# Fitting an antibody to a DUF4936 protein

Our target was a DUF4936 domain-containing protein from unclassified Betaproteobacteria. The site lay mainly along a helix rich in charged and polar side chains, and on the loops beside it.

Target sequence: MNYYVYYKLDPQAVLVARSRINELFEKIQQQFGVQGRWMRRRDDPTTYMEVYEGVKDETAFEAVMATEGPAVAPNRRLERFVSA

Starting antibody Fv: VH: EVQLVESGGGLVQPGGSLRLSCAASGFTVYNYSIHWVRQAPGKGLEWVAKIHPGFGLIYYADSVKGRFTISADTSKNTAYLQMNSLRAEDTAVYYCSRFLFTRSGGSGVYWGQGTLVTVSS VL: DIQMTQSPSSLSASVGDRVTITCRASQDITTSLAWYQQKPGKAPKLLIYSADYLQSGVPSRFSGSRSGTDFTLTISSLQPEDFATYYCQQNYNVRAYTFGQGTKVEIK

Modelled complex:
């Protein structure tokens, strides 16, 4: 399963979010073997996206995201994608 | 093949210093957390420190904070543990480890052979 | 730090016995717990990860379970090669991984 998580961050929140996203990526790597990527929307630089591809244990992954994700940003949207 | 090889252990007096090395092969140290775990003679396992060079994450156990410094040289694919102000209770076999708990390709949990540090008068 | 309270500290059992070892976490760690076997002079070997997932190459007589913050390693029929010390490790807190005190299993 491929996961795409997006939200908006105020500019003053980005430094703290950077610290938190690195810890979240560490946790996802250690538990699921997946390398997260943190991206910013080119045409709206207040919008950020986390990308996680090739996740095997969906139930466990979604539980971790629900528990740990809010430390990075509020109002998170999570989308699930498979190959077309 | 993933391998971790520790070196730099030895005998040192209390208050002294040692630097341990963890030479890694089969993966790029920049992309993963490397941990140090120690075991005093006849005792259990104690987690000591972690570095993830790519994320800039560095953490220590309370028992070693302010005395030990973990680092990595990504050009040599090696992590280090600088141990200062050594005490008798730091006497242990020191392991470096990579912990990756995943179903695909088998678990990525690897341990080195360990290196003995003895702190004695 | 998350404290892991492991029990018993040692036990003696016969070949063929069912053996259980427990760890209690000081807080909720979800399923982020691993079990290791260690023999004298060797590095630890991973047995179970994510509370109940059997590591590849580990015999099926080993199993793990969770009830809240209580975790159990079970050896369904003890074998002579299972004489070792066993450790739990929480890996929930990425800032510090902590181990239980260990359980020495001695075969009568």
């Amino acid at each position: 399963m491929n996961y795409y998580v997006y939200y908006k961050l105020d500019p003053q929140a980005v430094l703290v979010a950077r610290s938190r996203i690195n810890e979240l990526f560490e946790k996802i790597q250690q538990q699921f073997g997946v390398q997260g990527r943190w991206m910013r929307r080119r045409d709206d630089p207040t919008t950020y996206m986390e990308v996680y591809e090739g996740v095997k244990d969906e139930t466990a992954f979604e539980a971790v995201m629900a528990t740990e994700g809010p430390a990075v940003a509020p109002n998170r949207r999570l989308e699930r994608f498979v190959s077309a | 093949e993933v391998q971790l090889v520790e070196s730099g252990g030895g005998l040192v007096q209390p208050g002294g210093s040692l630097r341990l090395s963890c030479a890694a092969s089969g993966f790029t140290v920049y992309n993963y957390s490397i941990h140090w775990v120690r075991q005093a003679p006849g005792k259990g396992l104690e987690w000591v420190a972690k570095i993830h060079p790519g994320f800039g994450l560095i953490y220590y156990a309370d028992s070693v904070k302010g005395r030990f410094t973990i680092s990595a040289d990504t050009s040599k694919n090696t992590a280090y543990l600088q141990m200062n102000s050594l005490r008798a209770e730091d006497t242990a076999v020191y392991y470096c480890s990579r912990f990756l708990f995943t179903r695909s390709g088998g678990s990525g949990v690897y341990w080195g052979q360990g290196t003995l540090v003895t702190v004695s008068s | 730090d998350i404290q892991m309270t492991q029990s018993p500290s040692s036990l003696s059992a016969s070949v063929g016995d069912r053996v259980t070892i427990t760890c209690r976490a000081s807080q909720d760690i979800t399923t982020s717990l691993a079990w290791y076997q260690q023999k004298p002079g060797k590095a630890p070997k991973l047995l179970i990860y994510s509370a109940d997932y059997l590591q590849s190459g580990v015999p099926s007589r080993f199993s793990g379970s969770r009830s809240g913050t209580d975790f159990t390693l079970t050896i369904s029929s003890l074998q002579p090669e299972d004489f070792a010390t066993y450790y739990c490790q929480q890996n929930y807190n990425v800032r510090a991984y902590t181990f239980g005190q260990g359980t020495k299993v001695e075969i009568k």

HC and LC mark the antibody's heavy and light chains, each numbered sequentially. All structures and outcomes were computed rather than measured, reflecting how a prediction model rated each variant's interface.

At the start, HC Lys50 formed a salt bridge with target Glu26, which also took a hydrogen bond from HC Ser33. LC Arg95 paired with target Glu23, while HC Phe55, HC Leu57 and LC Val94 lay against the helix. Each round applied swaps to the working design, the best one so far.

## Round 1: HC K50Y, HC R103S and LC Y92D

We began with HC K50Y, HC R103S and LC Y92D, which ranked far worse. The swaps removed the cations paired with target Glu26 and Asp57, and a tyrosine touching target Lys27 and Glu68. Lost charge pairing was a plausible cause, but the variant could not be placed reliably, so we kept the starting design.

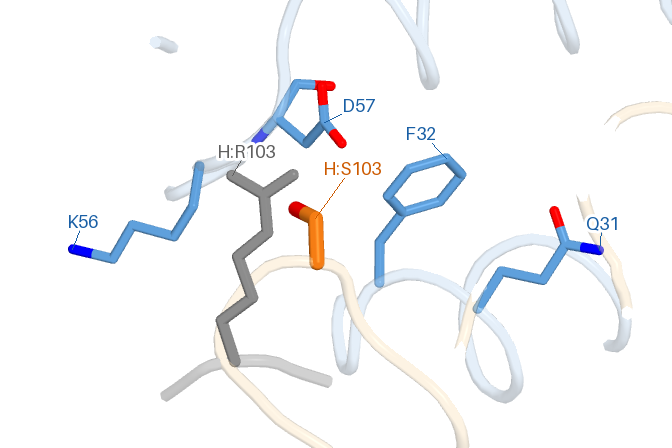
HC R103S is overlaid on the earlier pose near target Lys56 and Asp57, with the old side chain gray, the new one orange and target residues blue. Throughout, dashed lines are the polar contacts of just the one model drawn; some don't hold up in repeat predictions, and the text doesn't count them.

## Round 2: HC Y32G, HC S33Q and LC R95Y

With HC Y32G, HC S33Q and LC R95Y, predicted affinity decreased sharply, and the set was dropped. The original residues had engaged target Gln29, Glu26 and Glu23, respectively. No dependable pose emerged, though disturbing successive turns of the helix at once may have been too much.

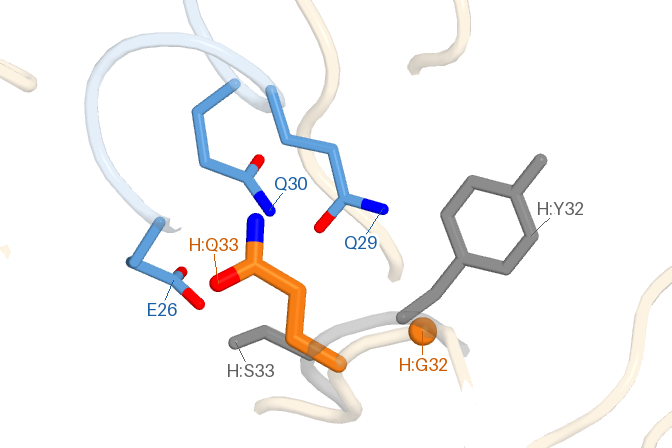
HC S33Q and Y32G are overlaid on the earlier pose beside target Glu26, Gln29 and Gln30.

## Round 3: HC G54Q, T102A and G105R

Next came HC G54Q, T102A and G105R, which ranked better and gave us a new working design. HC Thr102 had only grazed the end of the helix, whereas the smaller alanine settled against target Phe32. HC Gln54 merely brushed target Gln35, and HC Arg105 found no stable partner. That suggested a closer fit through alanine, although its effect was not isolated.

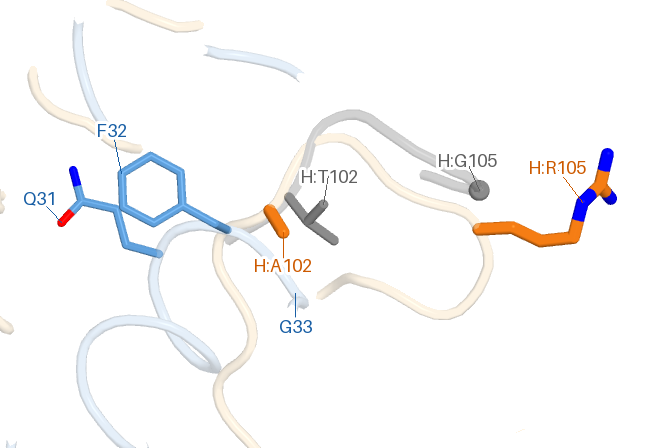
HC T102A and G105R appear with target Gln31, Phe32 and Gly33.

## Round 4: HC L100I and LC V94I

The pair HC L100I and LC V94I was superior by the score and was carried forward. In the working design, LC Val94 touched target Glu23 and Lys27; isoleucine, one carbon larger, also reached Glu26, perhaps filling the space better. HC Ile100 sat more lightly on target Gln29 and Gln30 than leucine had. LC Tyr53 and Tyr97 gained hydrogen bonds to target Asp57 and Gln30, while HC Arg103 lost its salt bridge.

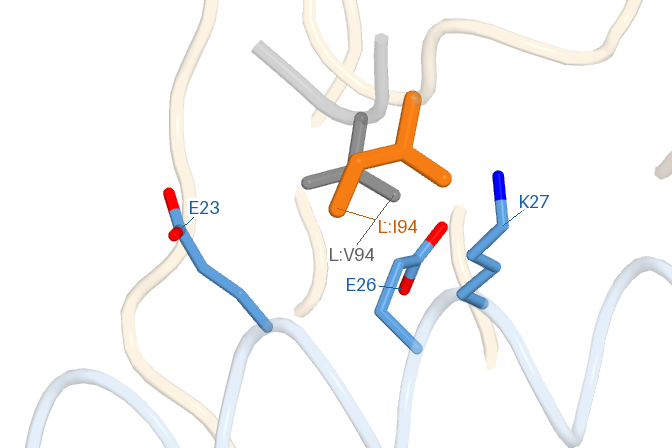
LC V94I is shown beside target Glu23, Glu26 and Lys27.

## Round 5: HC H52N and LC I94K

Combining HC H52N with LC I94K was computed to be unfavorable, and we kept neither. The shorter asparagine lost histidine's hydrogen bond to target Gln29. LC Lys94 gave up packing on target Glu26 and Lys27 for a salt bridge to Glu23, but LC Arg95 lost its own bridge there. One cation apparently just displaced another.

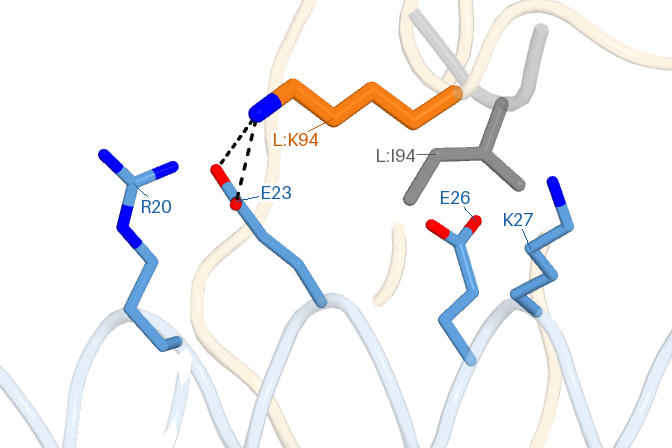
LC I94K appears with target Arg20, Glu23, Glu26 and Lys27.

## Round 6: HC F55Y, F101I and S104Y

The variant carrying HC F55Y, F101I and S104Y ranked worse and was set aside. The first two swaps preserved their contacts, and HC Tyr104 rested on target Lys56 and Asp57. Elsewhere, hydrogen bonds came and went, and HC Tyr32 left target Gln29. These mixed changes offered no clear explanation.

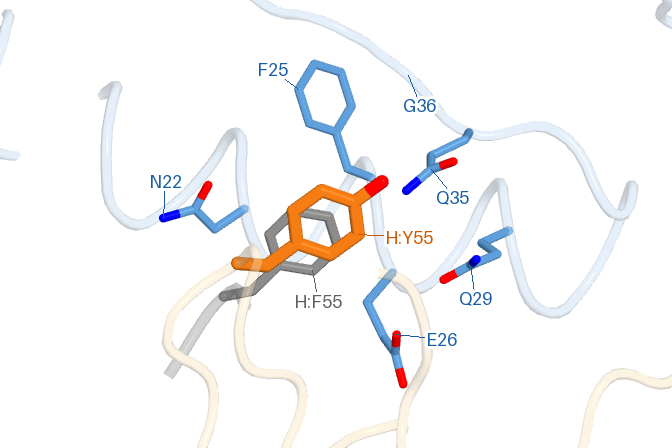
HC F55Y is drawn with target Asn22, Phe25 and Glu26.

## Round 7: HC Y32K, S33D and F55M

HC Y32K, S33D and F55M were far inferior by the score, so the working design stood. HC Asp33 replaced a hydrogen bond to target Glu26 with a nearby negative charge, probably repelling it. HC Lys32 lost tyrosine's contact with target Gln29, and HC Met55 lay farther along the target at Arg18, Ser19 and Asn22, suggesting that the antibody had shifted.

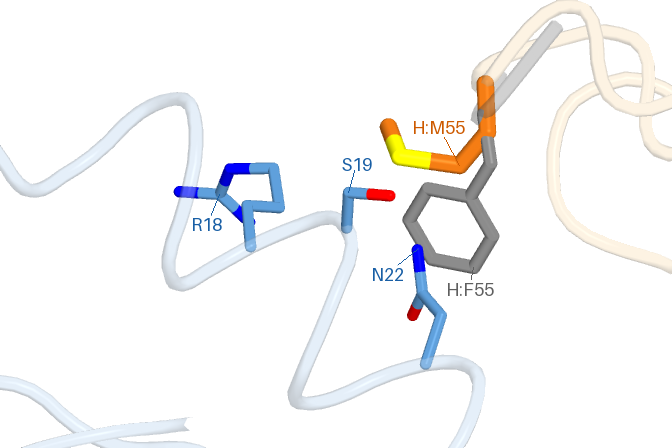
HC F55M appears near target Arg18, Ser19 and Asn22, with the old binder overlaid on the new pose.

## Round 8: HC N31Y, F55A and L57D

After HC N31Y, F55A and L57D, predicted affinity decreased greatly, and all were discarded. HC Tyr31 kept the backbone hydrogen bond to target Gln29. Alanine, however, could not cover target Phe25 and Glu26 as the ring had, and HC Asp57 traded leucine's packing for a like charge near target Glu26. Lost surface and repulsion probably both contributed.

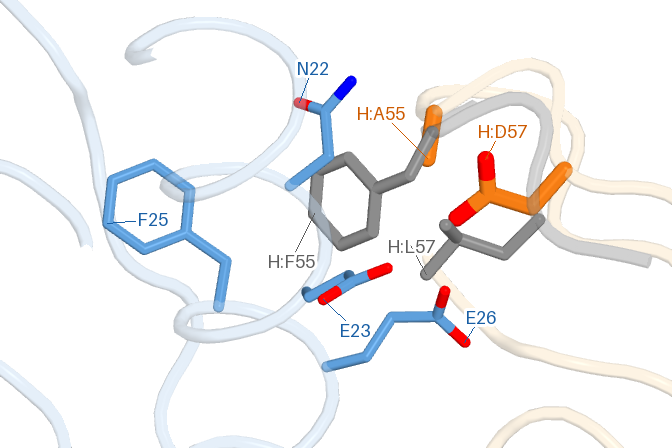
HC F55A and L57D are shown with target Asn22, Glu23, Phe25 and Glu26.

## Round 9: HC K50R, F101I and A102F

Then came HC K50R, F101I and A102F, which ranked far worse and went no further. The pose was too uncertain to read. Arginine kept the charge that had paired with target Glu26, but its broader tip may not have fitted. Alternatively, phenylalanine may have crowded target Phe32, where alanine had sat.

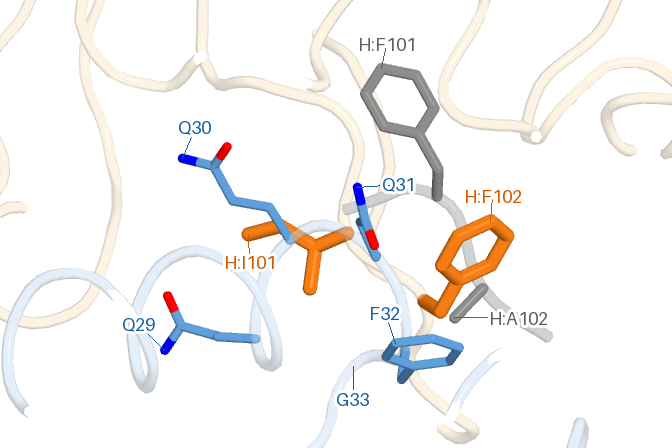
HC A102F and F101I appear with target Gln29 through Gly33.

## Round 10: HC A102S and LC Y53T

HC A102S with LC Y53T left predicted affinity essentially unchanged, and the working design stayed. Serine, still small, remained against target Phe32 and added a hydrogen bond to its backbone. Threonine lost tyrosine's bond to target Asp57, while target Gln30 changed partners. Either these changes mattered little or they cancelled.

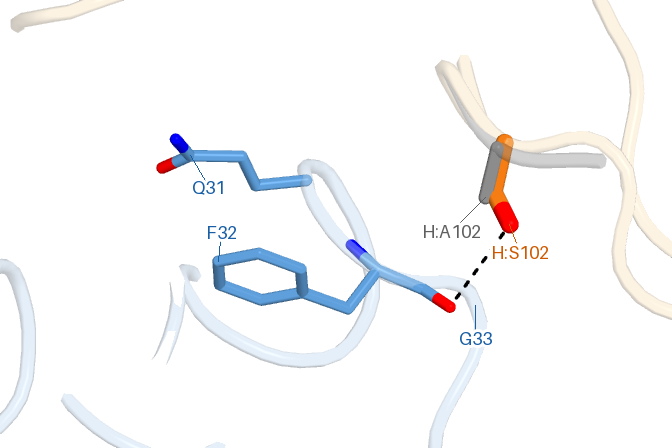
HC A102S is drawn beside target Gln31, Phe32 and Gly33.

## Round 11: HC K50S, HC L57F and LC I94T

Together, HC K50S, HC L57F and LC I94T were computed to be strongly unfavorable and were rejected. Serine could not replace the salt bridge to target Glu26, and the other swaps altered aliphatic side chains lying against that same residue. As in the earlier rounds replacing HC Lys50, no trustworthy pose resulted, hinting that this lysine anchored the interface.

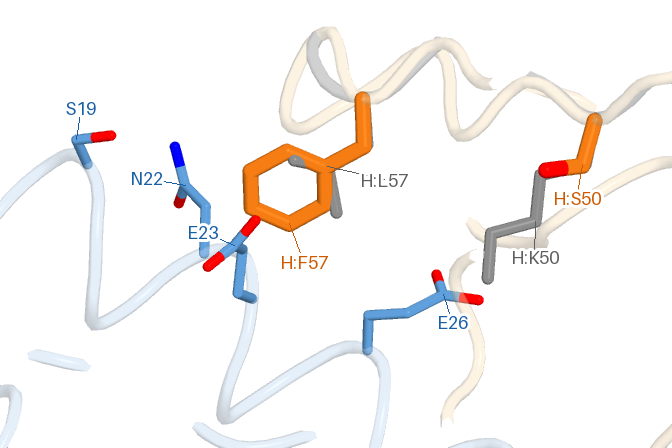
HC L57F and K50S are overlaid on the earlier pose near target Asn22, Glu23 and Glu26.

## Round 12: HC F55Y, HC S104K and LC S32E

With HC F55Y, HC S104K and LC S32E, predicted affinity increased, and this became the working design. Both serines had hardly reached the target. Now LC Glu32 formed a salt bridge with target Lys27, and HC Lys104 lay along target Lys56 and Asp57. HC Tyr55 kept phenylalanine's contacts, and HC Arg105 bonded to the backbone of target Phe32. Longer, suitably charged side chains may have extended the interface.

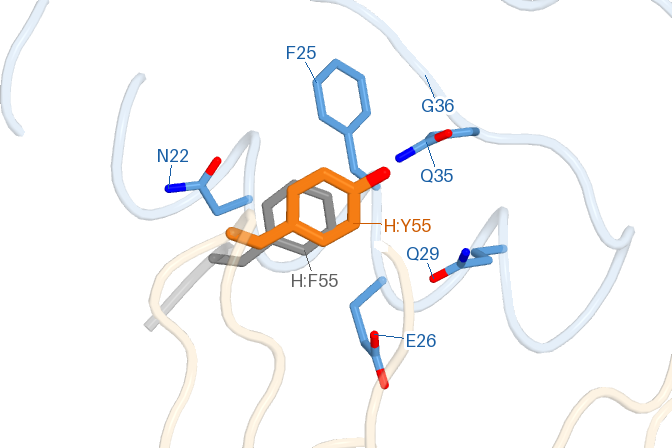
HC F55Y appears alongside target Asn22, Phe25 and Glu26.

## Round 13: HC I100E, HC A102L and LC I94V

The set HC I100E, HC A102L and LC I94V was inferior by the score and was not kept. Glutamate only skimmed target Gln29, where isoleucine had by now been packing, while valine retained the existing contacts. Leucine spread across target Gln31 to Gly33, but HC Lys104 and Arg105 lost some loop contacts, so its bulk may have displaced its neighbors.

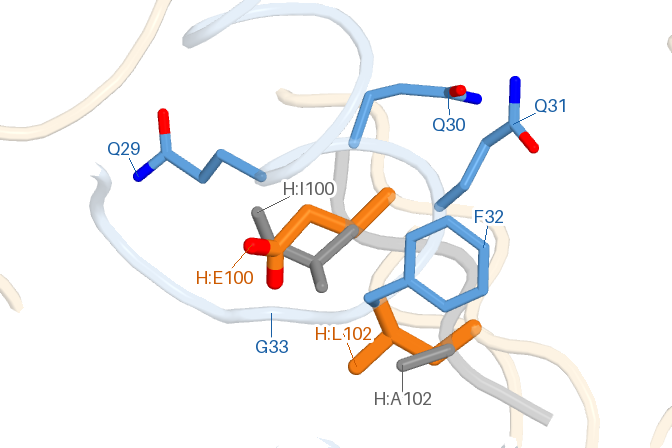
HC A102L and I100E are shown with target Gln29 through Gly33.

## Round 14: HC H52Y and A102V

HC H52Y plus A102V ranked far worse, leaving the working design in place. Tyrosine kept the hydrogen bond to target Gln29 and added packing there and on Glu26, while valine added target Gln31. Yet HC Tyr55, Lys104 and Arg105 each lost packing. The larger residues seemingly gained contacts at the expense of the surrounding fit.

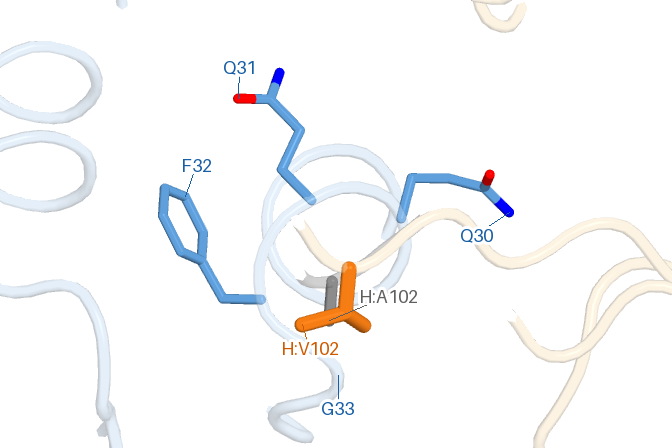
HC A102V is drawn with target Gln30 through Gly33.

## Round 15: HC F101W and LC I94P

HC F101W and LC I94P decreased predicted affinity, and neither was adopted. Tryptophan engaged target Gln30 just as phenylalanine had. Proline lost isoleucine's packing across target Glu23, Glu26 and Lys27 and would also constrain the loop, making it the likelier cause.

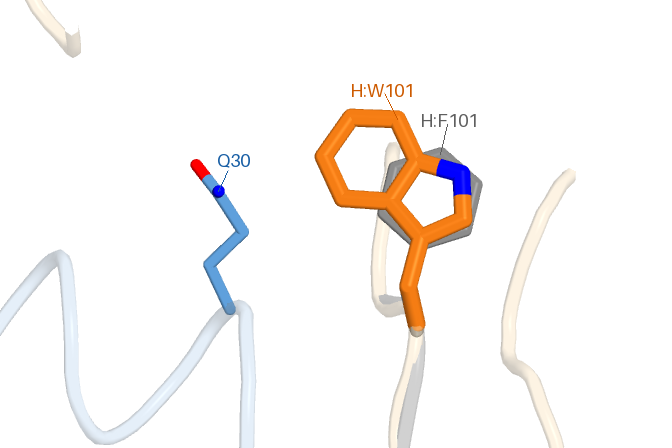
HC F101W appears next to target Gln30.

## Round 16: HC Y55F, HC R105E and LC Y97S

With HC Y55F, HC R105E and LC Y97S, the variant ranked about level, so the working design remained. Either ring at HC 55 made the same contacts, and LC Tyr97 had little contact to lose. HC Glu105 exchanged arginine's bonds to the target backbone for packing on target Lys56, suggesting a tolerant position.

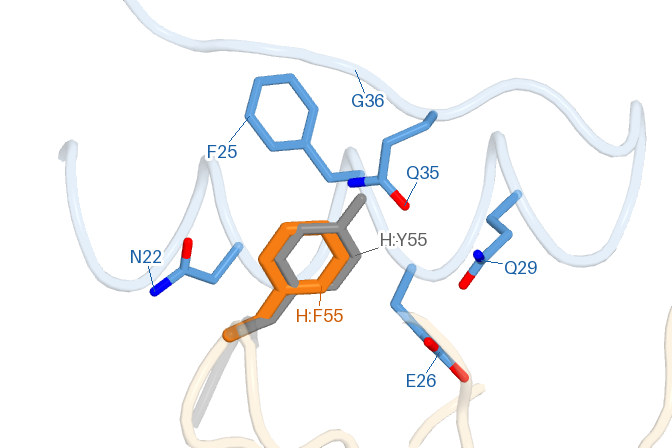
HC Y55F is shown with target Asn22, Phe25 and Glu26.

## The resulting design

The best design came from round 12 and ranked far better than the start, with a confidently predicted interface. It carried HC G54Q, F55Y, L100I, T102A, S104K and G105R, with LC S32E and V94I.

Final sequence: VH: EVQLVESGGGLVQPGGSLRLSCAASGFTVYNYSIHWVRQAPGKGLEWVAKIHPQYGLIYYADSVKGRFTISADTSKNTAYLQMNSLRAEDTAVYYCSRFIFARKRGSGVYWGQGTLVTVSS VL: DIQMTQSPSSLSASVGDRVTITCRASQDITTELAWYQQKPGKAPKLLIYSADYLQSGVPSRFSGSRSGTDFTLTISSLQPEDFATYYCQQNYNIRAYTFGQGTKVEIK

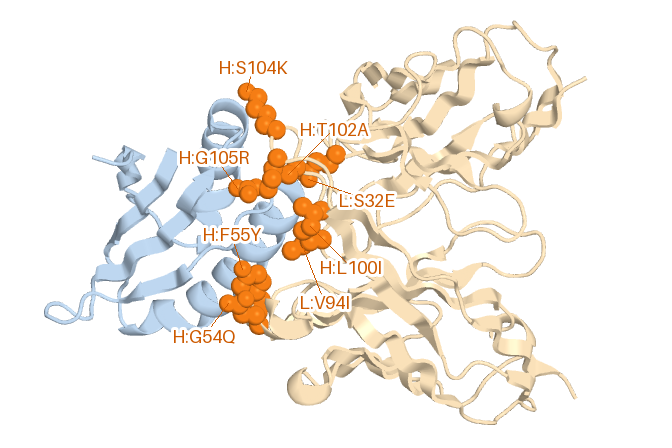
The whole final complex shows the target in pale blue, the binder in pale orange and the changed side chains as orange spheres.

So what did this target want? Because swaps always came in groups, our answers were inferences. The predictions favored matching the helix's charges: HC Lys50 and the small hydroxyl of HC Ser33 for target Glu26, LC Arg95 for target Glu23, and LC Glu32 for target Lys27. HC His52 and the backbone of HC Phe101 supplied hydrogen bonds to target Gln29 and Gln30.

Around those polar contacts, the predictions favored an aromatic ring at HC 55, aliphatic side chains at HC 57, HC 100 and LC 94, and something as small as alanine or serine at HC 102. They disfavored replacing HC Lys50, placing acids beside target Glu26, stripping packing from the helix, and adding bulk at HC 52 or HC 102, even when that bulk made new contacts.